A tryptophan in a loop of thioredoxin, the small redox protein taken here from Enterobacterales, is the most distinctive residue of the site addressed by this 93-residue helical minibinder.

Target sequence: MAEMKDYSENNFHEVEWEEGISVVRFHAPWCPPCRSSSDVFEKFAEGLDASVHAGRVNTDTAPALAVRYEIWGLPTVIMFRDGQEVKRINGVKSLSVYRNAFEKI

Starting binder sequence: DRDLEDLRRIARFLRRADADGSPFLLRTAAALLLEVSERRGDEEGIAFARRLIELRERRRAERPDGDFADDEEIRELIRAVTAYVEELIRRNQ

That tryptophan, W72, lies in the target's E70–L74 loop, beside a helical stretch carrying P63, A64, A66, V67 and R68. Other loops supply E9, W30, T59 and D60. The binder faces this surface with helices 1 and 2 and reaches W30 from helix 3. Nothing here is measured in a laboratory: every structure and every effect is a computed prediction. Each trial mutates the binder and is compared with the best design so far, the incumbent.

Trial 1 combines F13→A in helix 1 with E35→L in helix 2. F13 rests against the target's V67, E70 and W72, while E35 sits near the like charge of the target's E9. Incorporating the pair is predicted to reduce affinity, and the starting design remains the incumbent. The variant cannot be placed reliably on the target, so its contacts are unknown. Removing a well-packed aromatic ring is a plausible cause, although the two mutations are not separated.

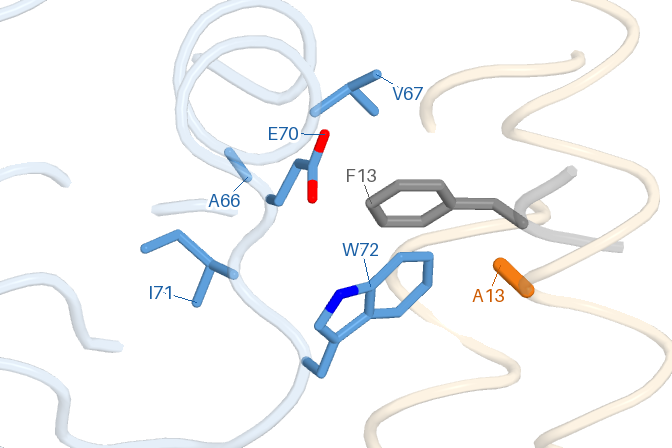
The F13→A site with target residues V67, E70 and W72, showing the old side chain in gray, the new one in orange and the target's residues in blue. The close-ups each come from a single predicted structure, whose polar contacts are dashed; the text counts only contacts that most of the models share.

Trial 2 makes D6→E in helix 1, where the aspartate has no lasting contact with the target. Introducing it is predicted to raise binding, and the variant becomes the incumbent. The glutamate makes no lasting contact either, so the interface does not explain the gain. Glutamate generally suits a helix better than aspartate does, which may help indirectly.

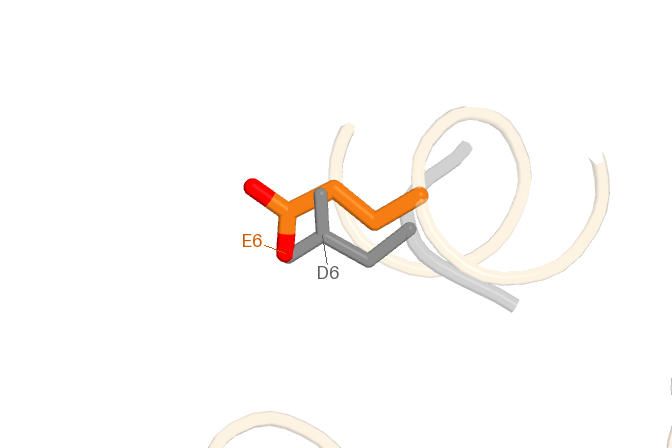
The D6→E site, with no target residue near enough to be drawn.

Trial 3 pairs R12→W in helix 1 with F24→I in helix 2. R12 forms a salt bridge with the target's E70 and lies against W72, and F24 nestles among the target's W30, T59, I71, W72, G73 and L74. With both installed, the binder is expected to prove far inferior, and neither is kept. No dependable bound structure emerges. A shorter, branched isoleucine probably cannot fill the space of the phenyl ring, but the bulky tryptophan may also contribute.

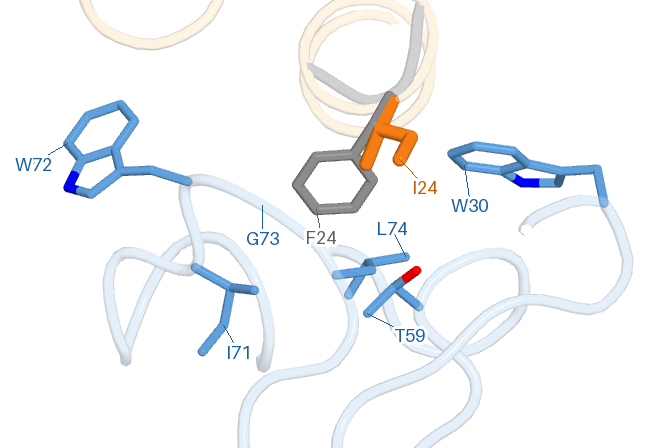
F24→I, with the variant laid onto the earlier design's pose, among target residues W30, T59, I71, W72, G73 and L74.

Trial 4 introduces A31→E and E35→N in helix 2. Both original residues touch the target's P63, and E35 is also close to its E9. Due to these mutations, the modelled interaction is severely undermined, and the incumbent stands. The variant's position on the target is too uncertain to assign contacts. A new carboxylate beside the nonpolar proline and near the target's acidic D60 could be costly, as could asparagine's poor fit to a helix.

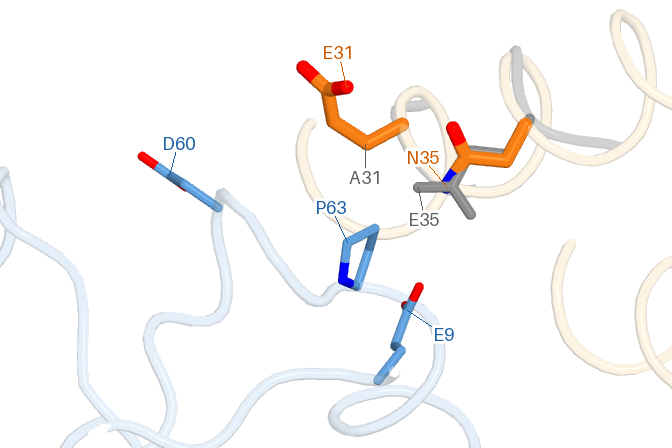
E35→N and A31→E beside target residues E9, D60 and P63.

Trial 5 makes R60→F in helix 3, where the arginine only grazes the target's W30. With this modification, predicted affinity rises, and the mutation is carried forward. F60 now packs against W30. The likely reason is that a rigid aromatic ring covers the indole more effectively than a flexible, charged side chain does.

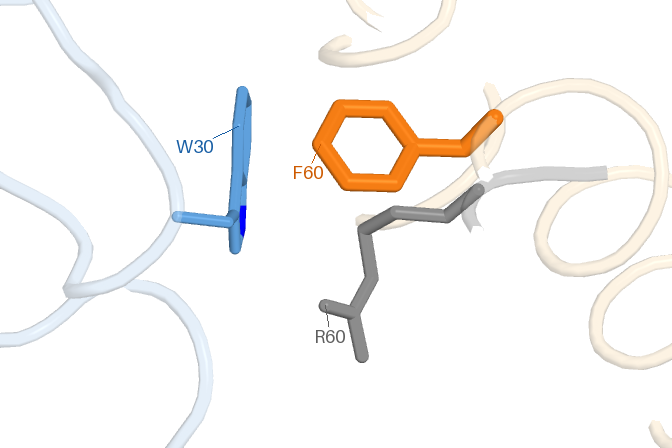
R60→F next to the target's W30.

Trial 6 combines L25→V and E35→Q in helix 2. L25 leans on the target's W72, while E35 touches P63 and lies near the target's E9. Where these mutations are made, computed affinity climbs, and both enter the incumbent. V25 retains the W72 contact, Q35 retains P63, and the binder's R27 gains packing against W30. Glutamine plausibly relieves repulsion from E9 while keeping glutamate's reach, and valine may fit more snugly beside W72. Their individual shares are unknown.

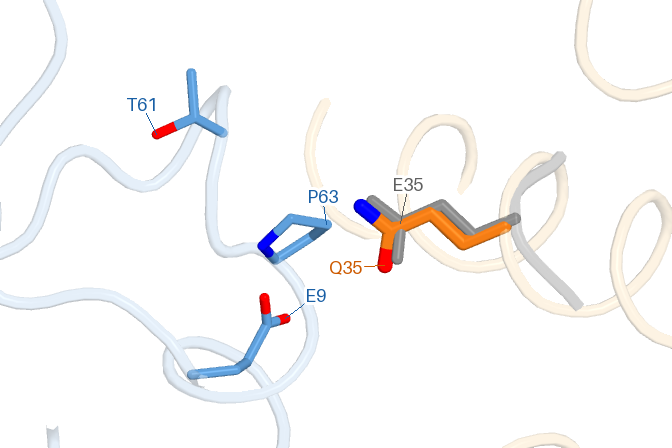
E35→Q with target residues E9, T61 and P63.

Trial 7 reverses a charge in helix 1 with E5→R, at a position that has no persistent target contact. Incorporating it is not expected to alter affinity appreciably, and E5 stays. The arginine also finds no steady partner, which suggests that the target is indifferent to the charge here.

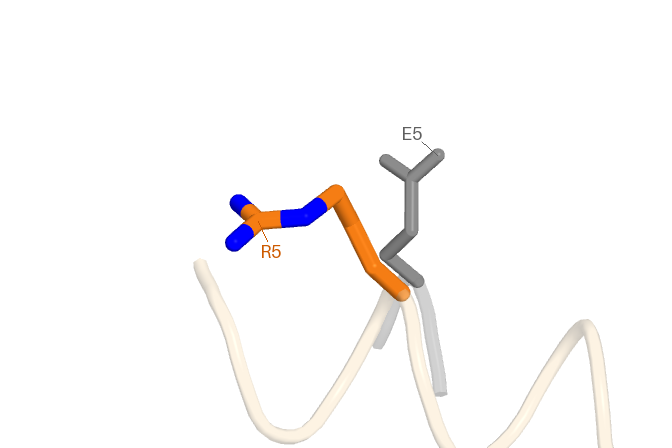
The E5→R site, with no target residue within drawing range.

Trial 8 joins T28→V in helix 2 with E57→D in helix 3. T28 lies against the target's P63, whereas E57 makes no regular contact. Introducing both is predicted to raise binding, and they are carried forward. V28 packs against the target's A66 instead of P63, D57 remains out of contact, and the binder's R27 loses its packing against the target's D60, though the two are linked by a salt bridge. Exchanging a hydroxyl for a methyl group should suit this nonpolar patch, but an indirect effect of D57 cannot be excluded.

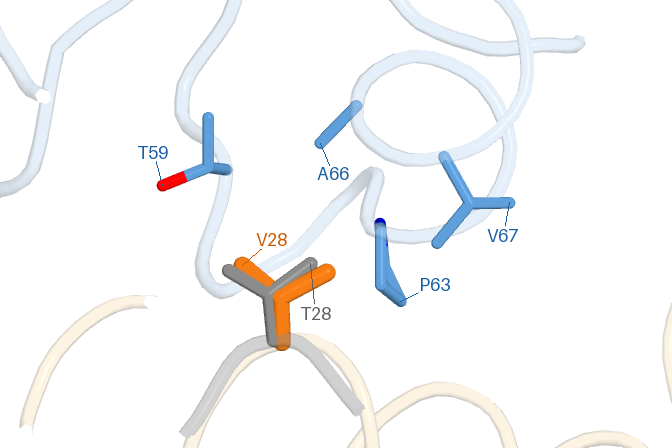
T28→V among target residues T59, P63, A66 and V67.

Trial 9 makes R2→Y and R12→K in helix 1. In the incumbent, R2 forms a salt bridge with the target's E9, and R12 forms one with E70 while touching W72. With these installed, the binder is modelled as roughly equivalent, and the incumbent is retained. K12 reproduces the arginine's contacts, Y2 has no stable partner, and the binder's R9 no longer packs against the target's R68. Lysine appears to be an adequate substitute, and the lost contacts seem to carry little weight.

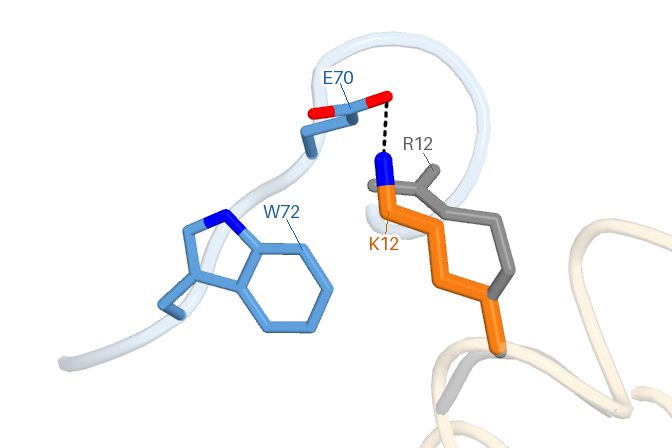
R12→K with target residues E70 and W72.

Trial 10 combines F13→L with V25→L, which restores the starting residue at that position. F13 spans the target's V67, E70 and W72, and V25 touches W72. Due to the pair, the predicted interaction is greatly weakened, and both are discarded. L25 still meets W72, but L13 keeps only V67. The binder also loses the R12 salt bridge to E70 and the packing of R9 on R68. Since earlier incumbents accommodate L25, the missing ring at position 13 is the stronger suspect, although the reversion may add to the loss.

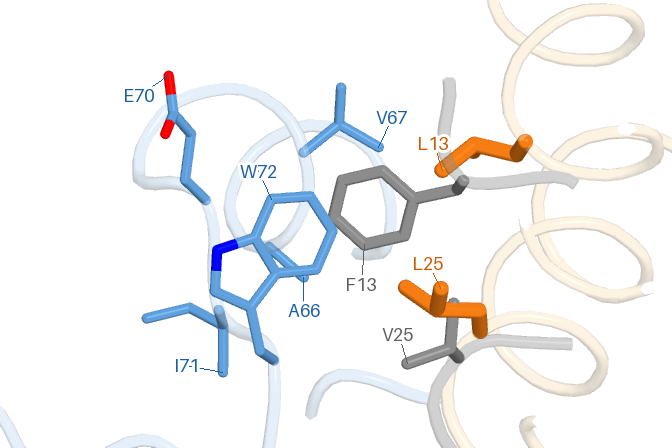
F13→L and V25→L with target residues V67, E70 and W72.

Trial 11 makes R27→K in helix 2, where the arginine lies against the target's W30 and pairs with its D60. After this modification, predicted affinity holds about steady, and R27 is kept. The lysine merely brushes D60, with neither the salt bridge nor the W30 packing. Those interactions therefore seem to add little, perhaps because water competes for exposed charges.

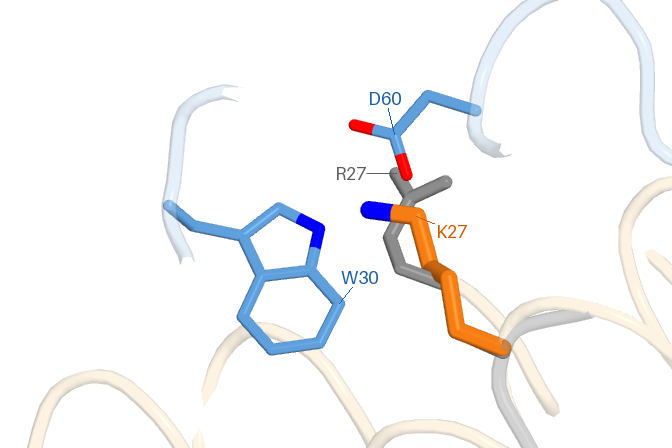
R27→K with target residues W30 and D60.

Trial 12 introduces A31→I and L32→H in helix 2. A31 touches the target's P63, and L32 covers P63, A64 and V67. Where these mutations are made, computed affinity is essentially preserved, and the incumbent is unchanged. I31 reaches the target's D60 as well as P63, H32 keeps the leucine's partners, and the binder's R56 loses contact with W30. This part of the interface appears to accept other shapes, though a gain at one position could mask a loss at the other.

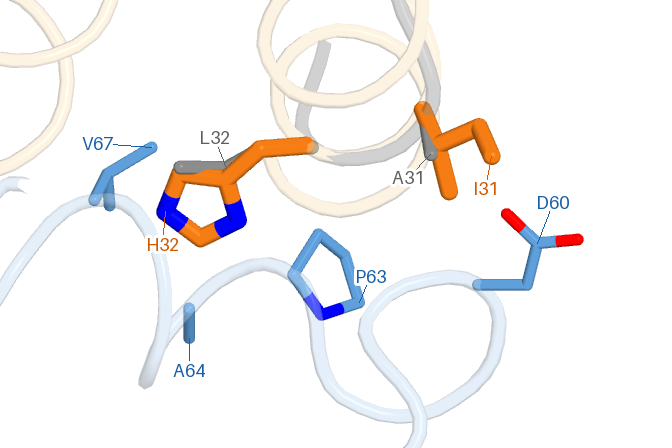
L32→H and A31→I with target residues D60, P63, A64 and V67.

Trial 13 makes R12→V alone, replacing the residue that bridges to the target's E70 and rests on W72. Incorporating it is predicted to leave affinity much the same, and R12 remains. The valine cannot form the salt bridge and has only a glancing contact with W72. The bridge thus appears dispensable, which makes its loss an unlikely explanation for trial 10 and points more toward F24→I in trial 3.

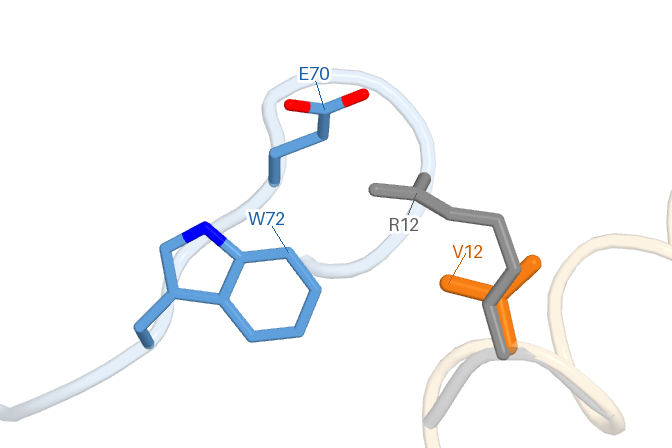
R12→V with target residues E70 and W72.

Trial 14 adds a hydroxyl through F60→Y, on the helix 3 ring that packs against the target's W30. Introducing it is expected to leave binding about as it is, and F60 is retained. Y60 keeps the packing and adds a hydrogen bond to the W30 backbone. The ring is probably what matters, with the new bond doing little more than replacing bonds to water.

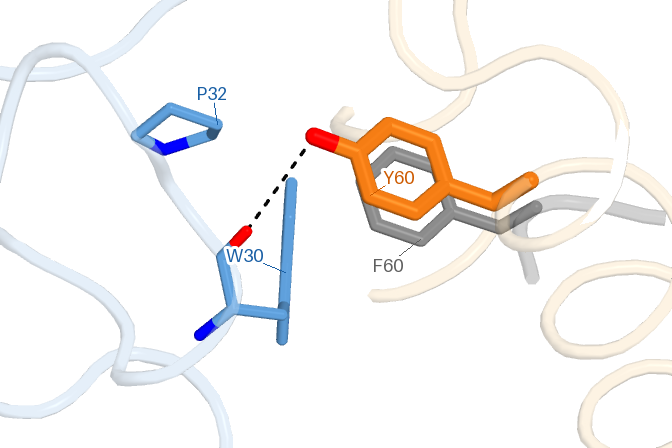
F60→Y with target residues W30 and P32.

Trial 15 pairs F13→L with V25→G. Both existing residues touch the target's W72, and F13 also meets V67 and E70. With these installed, the binder is predicted to be much inferior, and the incumbent stays. L13 retains only W72, and G25 makes no consistent contact. The binder's R9, R12 and F24 lose, respectively, packing on R68, the salt bridge to E70 and packing on T59. Trimming both side chains probably leaves W72 poorly enclosed, and glycine may also loosen helix 2.

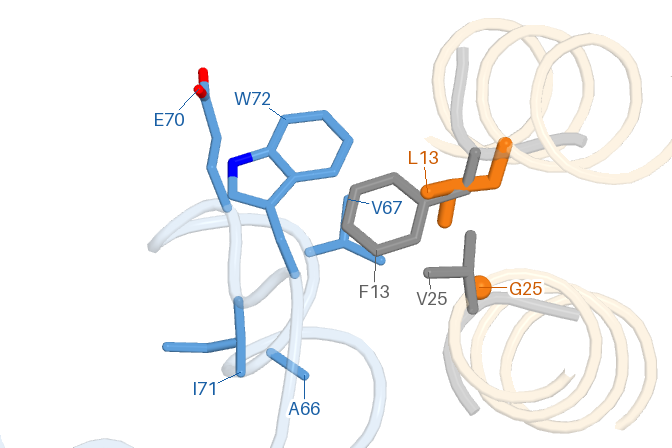
F13→L and V25→G with target residues V67, E70 and W72.

Trial 16 combines Q35→I in helix 2 with R56→I in helix 3. Q35 rests on the target's P63, and R56 on its W30. Due to these mutations, the modelled interaction is undermined, and neither is adopted. I35 still touches P63, but I56 does not reach W30. That contact also disappears in trial 12 without a net penalty, so it may not be the whole explanation. A branched, nonpolar residue at position 35 may be poorly suited to the neighbourhood of the target's E9.

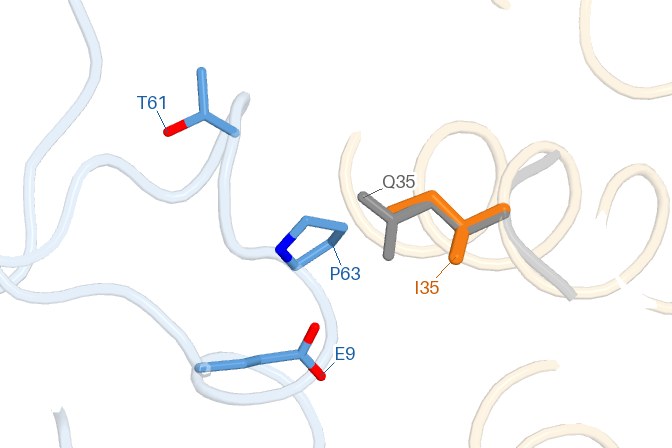
Q35→I with target residues E9, T61 and P63.

Trial 17 makes V25→Y alone, replacing the valine that sits against the target's W72. With this modification, predicted affinity falls sharply, and V25 is kept. Y25 packs on W72 and forms a hydrogen bond to its backbone, but the binder's F24 loses contact with G73, and R56 with W30. The large ring probably shifts the binder and disturbs the seating of F24, at a cost the hydrogen bond does not repay.

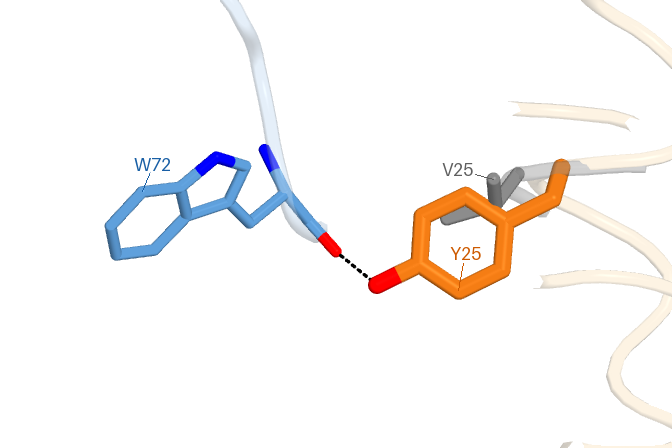
V25→Y beside the target's W72.

Trial 18 makes V25→T and Q35→S in helix 2, where the existing residues touch the target's W72 and P63, respectively. Where both are made, computed affinity slips a long way, and the incumbent stands. T25 still touches W72, while S35 has no sustained contact. Threonine resembles valine in shape but brings a hydroxyl to a nonpolar contact, and serine seems too short to reach P63. Either or both could account for the loss.

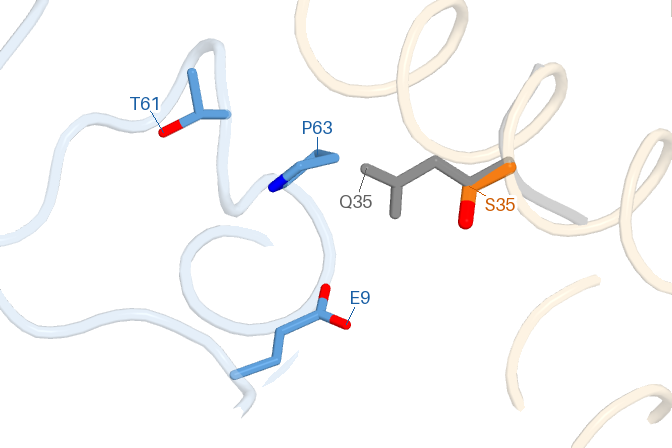
Q35→S with target residues E9, T61 and P63.

The best design overall is the incumbent established in trial 8, carrying D6→E, L25→V, T28→V, E35→Q, E57→D and R60→F. It is predicted to bind far better than the starting design, and its interface is modelled with confidence.

Final binder sequence: DRDLEELRRIARFLRRADADGSPFVLRVAAALLLQVSERRGDEEGIAFARRLIELRDRRFAERPDGDFADDEEIRELIRAVTAYVEELIRRNQ

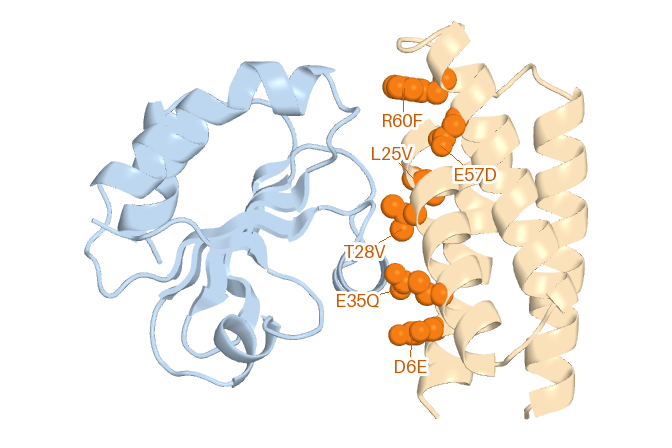
The final complex, with the target in pale blue, the binder in pale orange and the side chains that differ from the start as orange spheres.

For this target, the predictions favor close nonpolar packing around its two tryptophans. Near W72, they favor phenylalanine at binder positions 13 and 24, although both are only ever replaced alongside another mutation, and a compact hydrophobic residue such as valine at position 25. Against W30, they favor an aromatic ring at binder position 60, with phenylalanine and tyrosine performing alike. Along the target's P63–V67 stretch, the preferred design has valine at position 28 and a long, neutral, polar glutamine at 35, while positions 31 and 32 allow some variation.

The salt bridges from binder positions 2, 12 and 27 appear individually expendable, and added hydrogen bonds to the target backbone bring no predicted gain. The predictions disfavor a bulky ring at position 25. Less certainly, because the evidence comes from paired mutations, they also disfavor smaller side chains at 13 and 24, glycine or threonine at 25, short or purely hydrophobic residues at 35, and negative charge at 31 or 35, near the target's D60 and E9.